# Editing a nanobody against a Hymenobacter DUF3168 protein

An arginine stood out as the only charged residue in one patch of this target, a DUF3168 domain-containing protein from Hymenobacter. It sat in a loop just after two glycines, near helices bearing alanines, glutamines and a leucine. The binder was a 118-residue nanobody (VHH). All the structures here were computer models, and the effects on binding were predicted from their interfaces, not measured.

Target sequence, possibly one domain of the protein: MAPGELLYAALQANPQTAALLGGRIRPNQLEAGAALPAVVYQLVNQQPSARTRRACTLSDEARLQLTVYAAGYAQMSTVALAVRKALADTSFSFDSEGDQYDEAGQIGGRRQDYTIRIPSPL

Starting nanobody: QVQLQESGGGLVQAGGSLRLSCAGSGRTFSELIVAWFRQAPGKEREFVSSISSDGSDTVYRDSVKGRFTIARDNAANAVYLQMNSLKPEDTAVYYCAAVSYDSPNVYWGQGTQVTVSS

Predicted structure:
Amino acid sequence: MAPGELLYAALQANPQTAALLGGRIRPNQLEAGAALPAVVYQLVNQQPSARTRRACTLSDEARLQLTVYAAGYAQMSTVALAVRKALADTSFSFDSEGDQYDEAGQIGGRRQDYTIRIPSPL
Amino acid sequence: QVQLQESGGGLVQAGGSLRLSCAGSGRTFSELIVAWFRQAPGKEREFVSSISSDGSDTVYRDSVKGRFTIARDNAANAVYLQMNSLKPEDTAVYYCAAVSYDSPNVYWGQGTQVTVSS
Repeated sequence: MAPGELLYAALQANPQTAALLGGRIRPNQLEAGAALPAVVYQLVNQQPSARTRRACTLSDEARLQLTVYAAGYAQMSTVALAVRKALADTSFSFDSEGDQYDEAGQIGGRRQDYTIRIPSPL
Repeated sequence: QVQLQESGGGLVQAGGSLRLSCAGSGRTFSELIVAWFRQAPGKEREFVSSISSDGSDTVYRDSVKGRFTIARDNAANAVYLQMNSLKPEDTAVYYCAAVSYDSPNVYWGQGTQVTVSS
């Protein structure tokens, strides 16, 4: 299962994030006029994380960034905490978070960085 | 400080309909997002549907879109899930939950059993 599909499933399994976000968990970019709150995610990198001496790849390590967008800063902070809590019980490992501004959408967001190890697709 | 109680579950034949109710108590119920979850035996709990505090934004899991309708009546402190065209895979305990944008609190009901026979 791809990292984005795993993210979607994890957030739908958690009652707080499922209620807050619904299906508003989208790849790559926030569309103009999108309903809020929403999560936008991006696969940043995927690379082999384990190899045997015979050059077989056992697993990949994927780095995924997500950004929480919301109507106001307080709502953004509440949703971001809920997302982090929902993913804490999964194979996603939290790496860091910070606020940033999306110039294309003229909107602030909270970006969270996660790492996940998945079976090699090869 | 919100209490929730589900009702309206029962046994129904495939293709039939049921209407679940989530009765809320407390002044803040009308300010909360309300969601329905379900859990079948041996499975993890899954999201079914949610409705915003003013009723303007509704969400459905894909497998129930077009068959289930969520609605709320804030004067009655109630949220409803109309379930049509029921299938055996809809068999589960259905829970309502109330959630806030401003607080980590999640309020749960006790659940109501829905059984769909073929």

Numbering runs sequentially along each chain and follows no antibody scheme. A script chose the edits, always applying them to the running best. That was initially the starting nanobody, which the modelling could not place reliably on the target.

## Design 1: I33Y, Y101H, S103R

These edits put an aromatic ring in CDR1, and a histidine and an arginine in CDR3. With no settled pose, the old residues had no known partners. The design came out behind in the prediction. Its placement was also uncertain, so contacts offered no explanation.

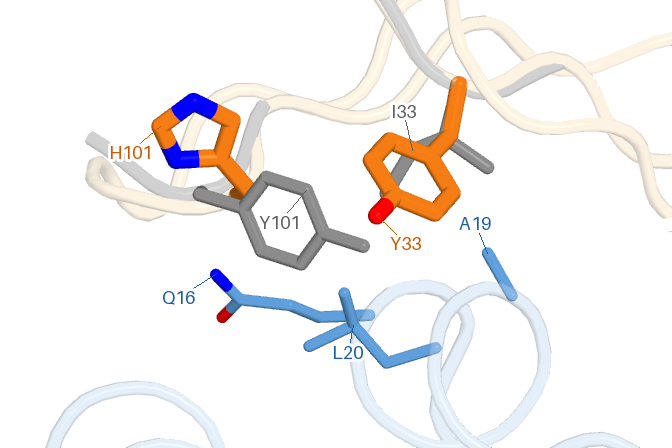
Y101H and I33Y near target Q16, A19 and L20, with the old binder laid onto the new pose, old side chains in gray, new ones in orange and target residues in blue. These views use one predicted model apiece and draw its polar contacts as dashes; some don't hold up in repeat predictions, and the text doesn't count them.

## Design 2: V99Y, D102N

CDR3 gained a bulky tyrosine and lost a negative charge, at positions with no established contacts. The prediction put this pair behind the start. No dependable pose emerged, and the two effects could not be separated.

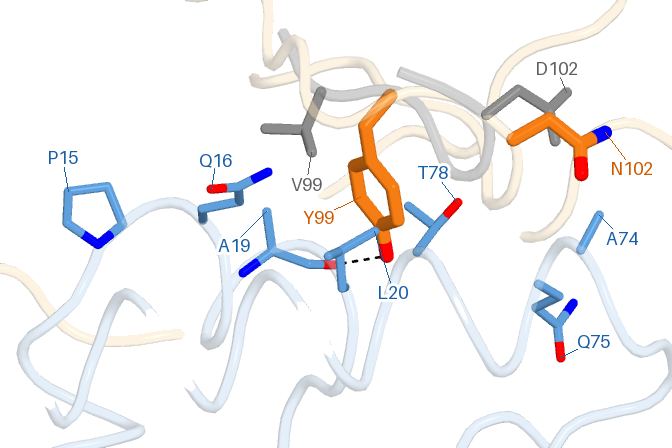
V99Y and D102N with target residues including Q16, A19, L20 and T78.

## Design 3: V99K, D102N

The same unplaced CDR3 residues changed, this time with lysine at 99. This design also came out behind in the prediction and lacked a reliable pose. The shared D102N could have been responsible, but so could the loss of V99.

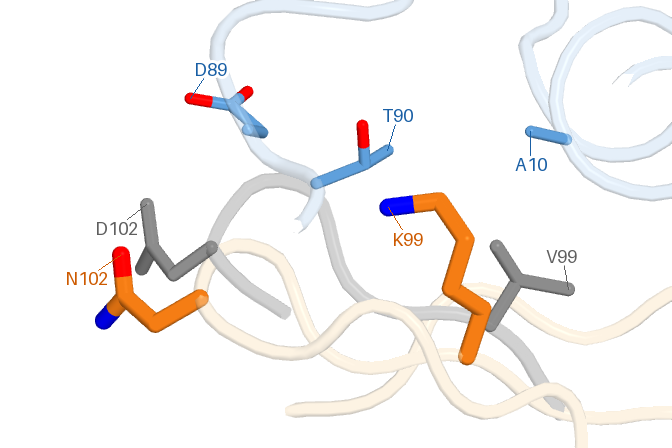
V99K and D102N near target A10, D89 and T90, with the old binder laid onto the new pose.

## Design 4: S103M

A small CDR3 serine with no known partner became a long, hydrophobic methionine. The prediction came out about level. The binder still had no clear placement, and the start remained the running best.

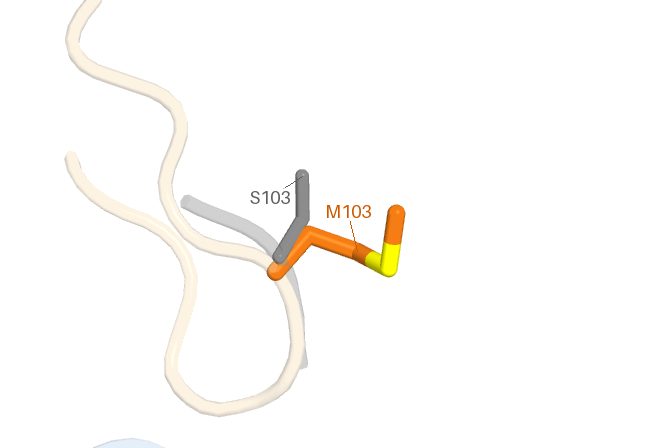
S103M, with no target residue close enough to be drawn.

## Design 5: S50R, D57N, S103R

Two edits in CDR2 and one in CDR3 made the binder more positive, again at positions without assigned contacts. Together they fell behind in the prediction. The pose stayed unresolved, leaving no structural reason to offer.

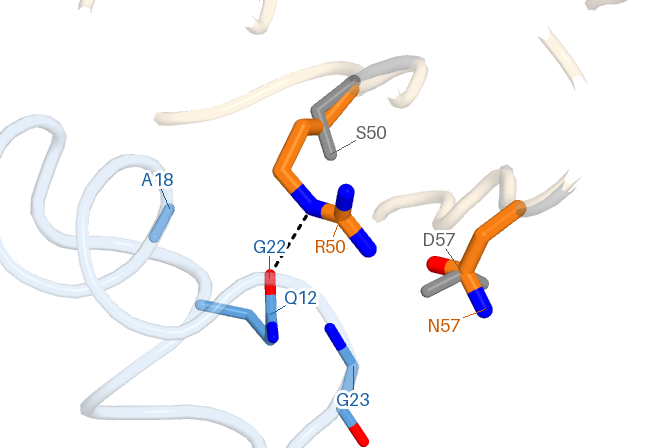
S50R and D57N near target Q12, A18, G22 and G23, with the old binder laid onto the new pose.

## Design 6: S100F

CDR3's S100, which had no known partner either, became phenylalanine. This edit came out ahead in the prediction, and the design became the running best.

There was now a credible pose, with the binder's CDR1 and CDR2 against target A19 and its CDR3 near target Q16 and T78. F100 itself only grazed target Q16. Its contacts hardly explained the gain, which may have come from a change in the loop's shape.

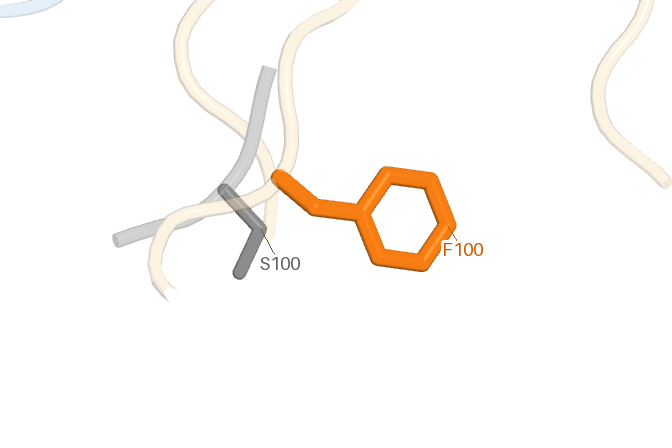
S100F, with no target residue near enough to appear.

## Design 7: A35S, S50V, Y101L

Binder A35 in CDR1 and S50 in CDR2 both rested on target A19, and S50 hydrogen-bonded to its backbone. CDR3's Y101 brushed target L20, Q75 and T78. The design landed far behind in the prediction.

No reliable pose remained. Valine has no hydroxyl to make that hydrogen bond, and serine at 35 put a polar group against a methyl. Either could have hurt, as could losing the tyrosine ring.

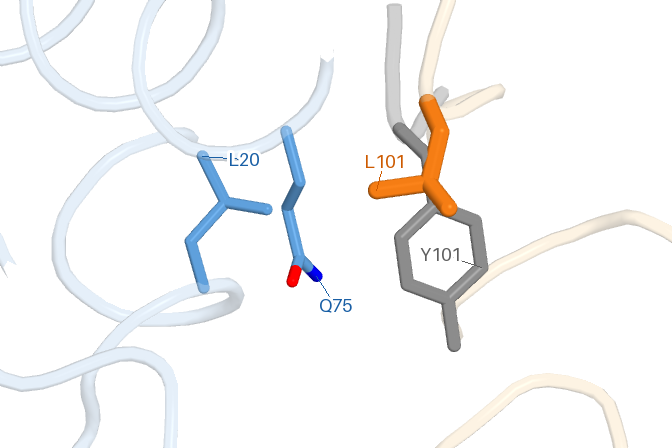
Y101L near target L20 and Q75, with the variant laid onto the earlier design's pose.

## Design 8: S50D, Y101L

Here aspartate replaced the serine bonded to target A19, and leucine again replaced the tyrosine skimming target L20, Q75 and T78. In the prediction, this came out far behind.

The pose became uncertain again. A charged aspartate is costly to bury and cannot donate a hydrogen bond to a backbone carbonyl, which plausibly mattered here. Y101L remained an equally possible cause.

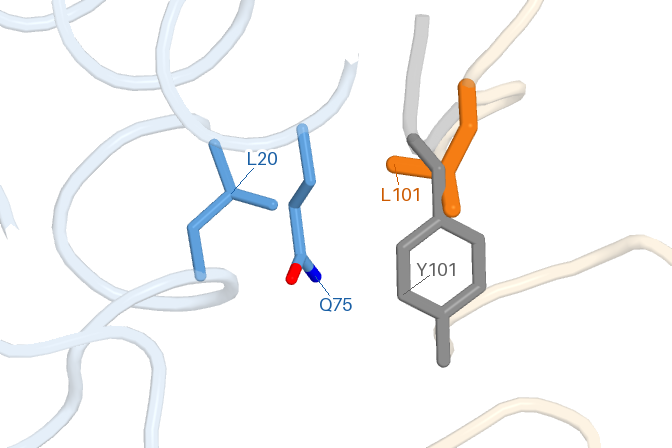
Y101L beside target L20 and Q75, with this variant overlaid on the earlier design's pose.

## Design 9: V59F, S103G

CDR2's V59 lay against target G22, while CDR3's S103 hydrogen-bonded through its backbone to target Q16. The pair came out behind in the prediction.

F59 spread across target G22 and G23, and G103 kept the bond to Q16. Elsewhere, binder S50 lost its hydrogen bond to target A19. That loss may have contributed, but the contacts did not single out either edit.

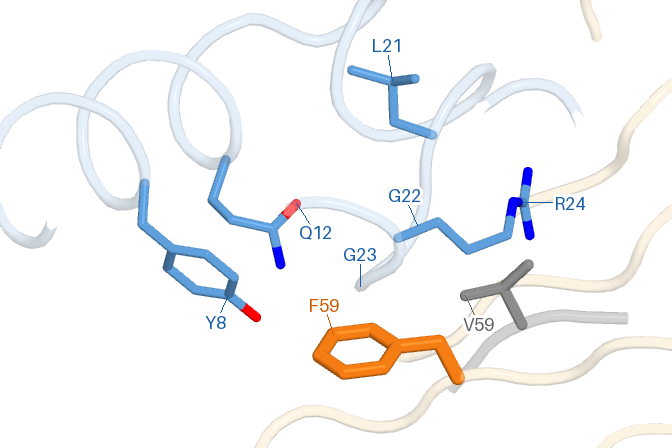
V59F with target residues including G22, G23 and R24.

## Design 10: V59F, D102I

The same edit to the valine on target G22 was paired with isoleucine in place of D102, which only just reached target T78. The prediction placed this design far behind. It had no trustworthy pose, so why this combination fared so poorly was unclear.

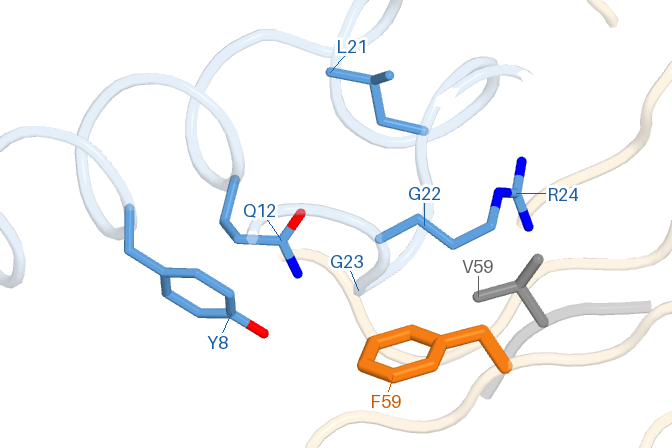
V59F near target Y8, Q12, G22 and G23.

## Design 11: V59D, Y101Q, P104L

Binder V59 covered target G22. In CDR3, Y101 lightly touched target L20, Q75 and T78, and P104 grazed target Q16 and K85. These edits came out far behind in the prediction.

The placement was no longer dependable. Two hydrophobic side chains had become polar, and removing proline may have loosened CDR3, so several causes were plausible.

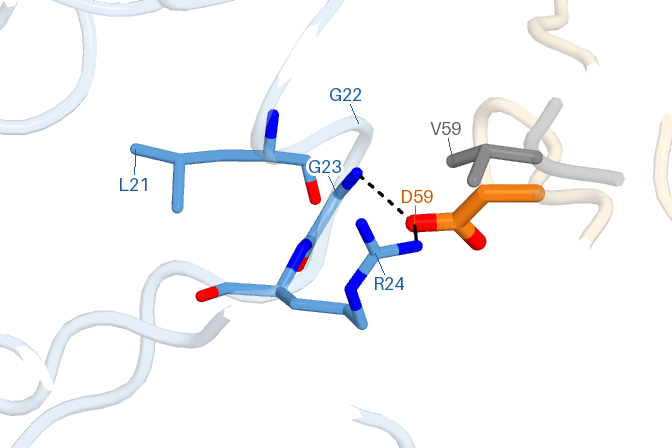
V59D beside target L21, G22, G23 and R24.

## Design 12: D102Y, S103T, P104A

Three consecutive CDR3 residues changed. D102 had skimmed target T78, S103 had a backbone bond to target Q16, and P104 had brushed target Q16 and K85. The result was far behind in the prediction.

No clear pose survived. Added bulk, a branched threonine and a lost proline could together have reshaped the loop.

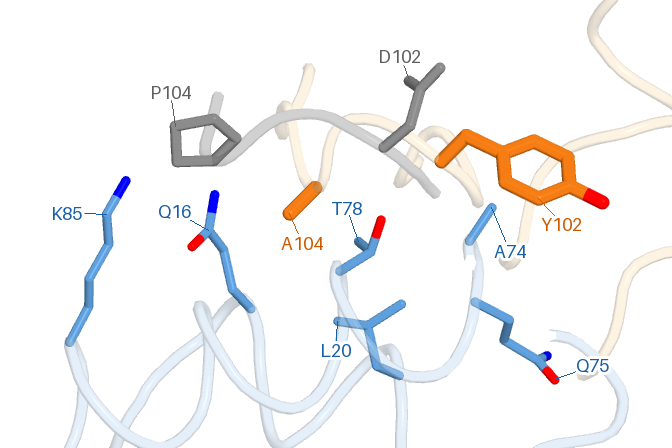
D102Y and P104A with target residues including Q16, T78 and K85.

## Design 13: V59F, V106I

Both valines grew larger: V59, on target G22, and CDR3's V106, on target P15. This pair came out ahead in the prediction and was carried forward, joining S100F in the running best.

F59 covered target G22 and G23, and I106 stayed on target P15. Glycines leave their backbone exposed, which probably suited a flat ring. CDR3 also shifted, with V99 trading target Q16 for L20, and D102 meeting target A74 and forming a backbone hydrogen bond to T78.

Binder F47 left target G22, and S50 lost its bond to target A19, so that bond was evidently not essential. Since V59F had come out behind with other partners, the combination seemed to matter.

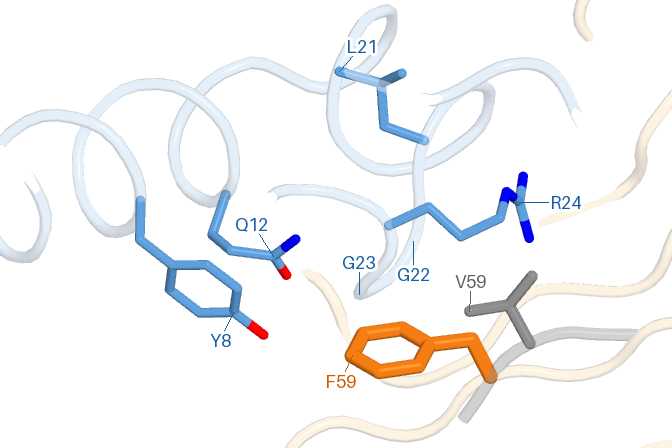
V59F alongside target G22, G23 and their neighbours.

## Design 14: D102Y, I106V

Binder D102 now sat against target A74 and Q75, with its backbone bonded to T78. I106, on target P15, reverted to valine. The design fell far behind in the prediction.

Its pose was unreliable. Both designs containing Y102 had now fared badly, suggesting too little room for the ring, though undoing V106I could also have been responsible.

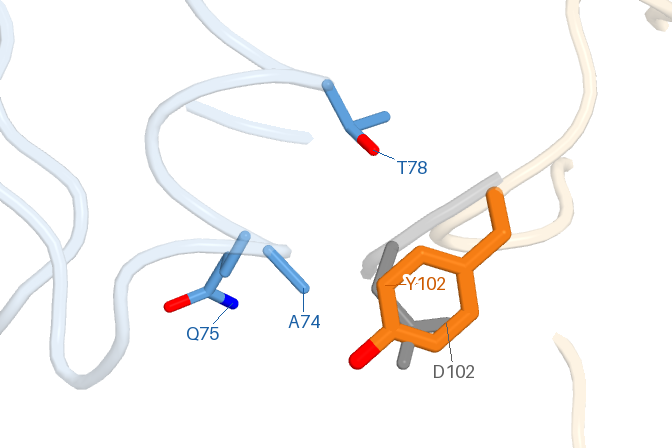
D102Y near target A74, Q75 and T78.

## Design 15: S50T, F100S, D102I

In the running best, S50 only grazed target A19, and F100 only grazed target L20. D102 lay on target A74 and Q75 and had its backbone bond to T78. This design came out far ahead in the prediction, and all three edits were kept.

T50 restored the hydrogen bond to target A19's backbone and nestled against that residue, as binder A35 again did. Threonine keeps serine's hydroxyl and adds a methyl, which likely suited a spot offering both backbone and a small hydrophobic side chain.

I102 retained the aspartate's contacts, perhaps sparing the cost of burying a charge. S100 lightly touched target L20 and T78, so the phenylalanine was no longer needed for a pose. No edit could take sole credit, especially as D102I had been part of a large predicted drop in design 10.

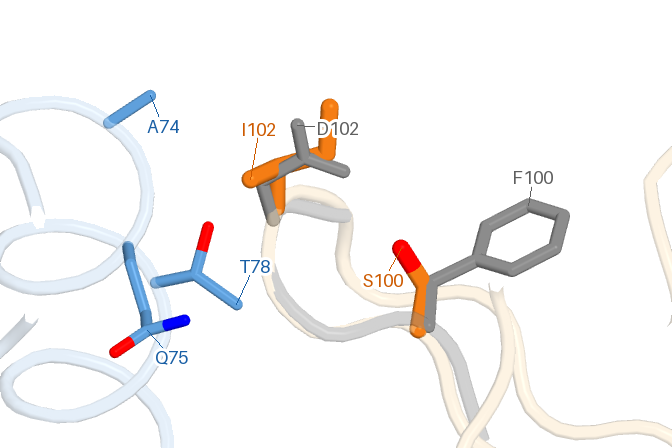
D102I and F100S with target A74, Q75 and T78.

## Design 16: D57E

CDR2's D57, in marginal contact with target R24 and A35, was lengthened by one methylene. The prediction was essentially unchanged, and the edit was not kept.

E57 rested on target A35 but made no salt bridge with target R24. Extra packing at this apparent edge of the interface seemed to matter little.

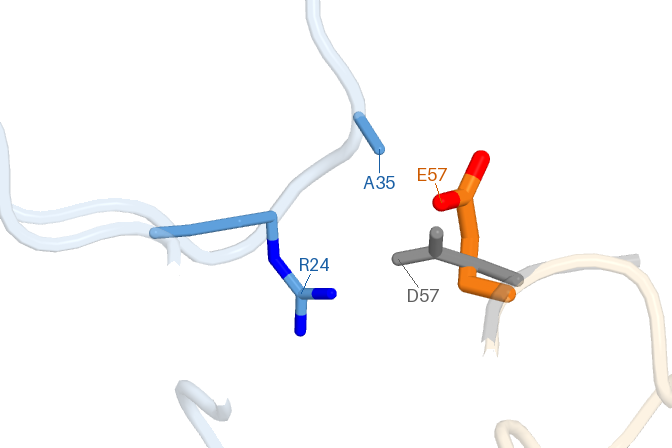
D57E near target R24 and A35.

## Design 17: I33V, S103G

CDR1's I33 pressed on target A19 and L20, and S103's backbone was by now bonded to target T78. With both residues made smaller, the design came out ahead in the prediction and became the running best.

V33 and G103 preserved those contacts. Binder V99 added target Q16 and Y101 settled onto target L20, although I102 lost its backbone bond to target T78. Trimming may have let CDR3 sit closer. S103G had also been in design 9, which came out behind, so glycine was not a general improvement.

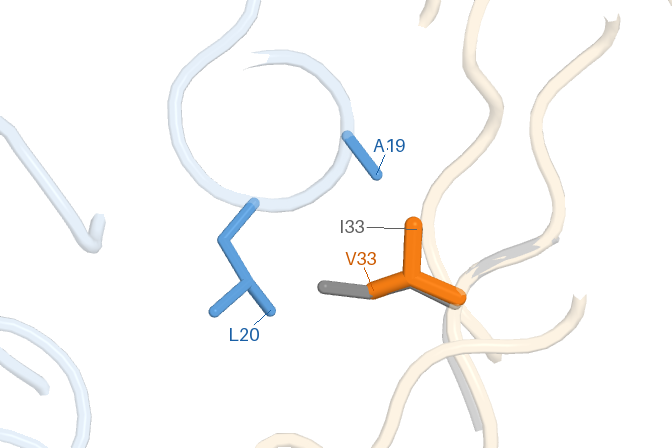
I33V against target A19 and L20.

## Design 18: T50L, Y101L

Binder T50 touched target A19 and hydrogen-bonded to its backbone, while Y101 lay across target L20, P37 and Q75. The two leucines came out far behind in the prediction.

The design could not be placed reliably. Leucine is bulkier than threonine and lacks its hydroxyl, and it probably could not span the surface the tyrosine had covered. The two effects could not be separated.

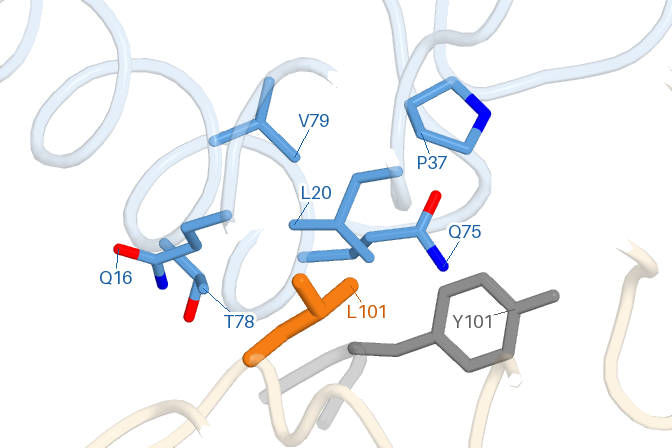
Y101L with target residues including L20, P37 and Q75, the variant laid onto the earlier design's pose.

## Design 19: F59I

The CDR2 ring lying on target G22 and G23 became a branched isoleucine. On its own, this edit put the design far behind in the prediction.

I59 still touched both glycines and reached target R24. Binder D57 gained a salt bridge to that arginine, F37 met target A18, and G103 formed a backbone bond to target Q16, while Y101 left target P37. These contacts did not readily explain the drop. A flat ring probably fitted the glycine loop better in this pose, and the new interactions did not compensate for losing it.

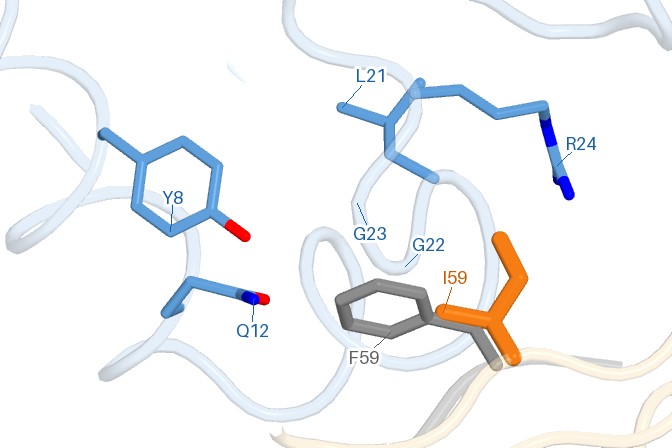
F59I with target residues including G22, G23 and R24.

## The overall best

Design 17 was the overall best, far ahead of the start in the prediction and with a confidently modelled interface. It carried I33V, S50T, V59F, D102I, S103G and V106I, while position 100 had returned to serine.

Final nanobody: QVQLQESGGGLVQAGGSLRLSCAGSGRTFSELVVAWFRQAPGKEREFVSTISSDGSDTFYRDSVKGRFTIARDNAANAVYLQMNSLKPEDTAVYYCAAVSYIGPNIYWGQGTQVTVSS

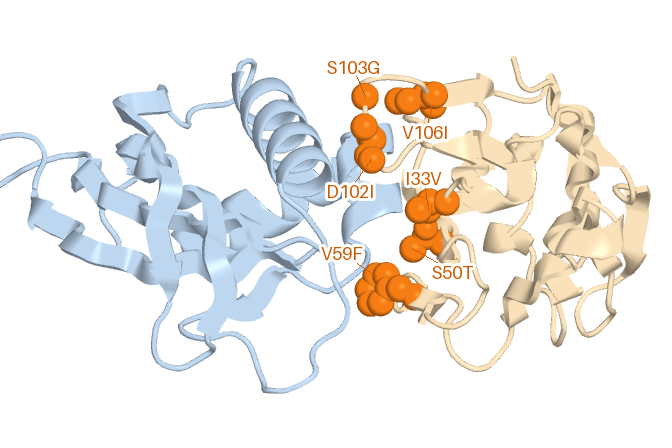
The whole final complex, with the target in pale blue, the binder in pale orange and side chains that differ from the start as orange spheres.

## What this target wants from a binder

The predictions favored a close, mostly hydrophobic fit around target A19 and L20. Compact binder residues V33, A35 and V99 supplied it, along with T50, whose hydroxyl could bond to A19's backbone. At position 59 they favored phenylalanine over target G22 and G23, the preference best supported by a single edit in the final pose.

In CDR3, the favored arrangement had Y101 across target L20, P37 and Q75, I102 on target A74, G103's backbone bonded to target T78, and I106 on target Q16. The binder's framework contributed too, with F37 and W108 on target P15 and F47 on target A18.

The predictions went against designs that replaced Y101, V99 or P104, put tyrosine at 102, or gave position 50 a charged or purely hydrophobic side chain. All those edits came in combinations, so they were warnings and not isolated effects. Extra positive charge showed no predicted benefit, and even a salt bridge to target R24 did not make up for losing the ring at 59.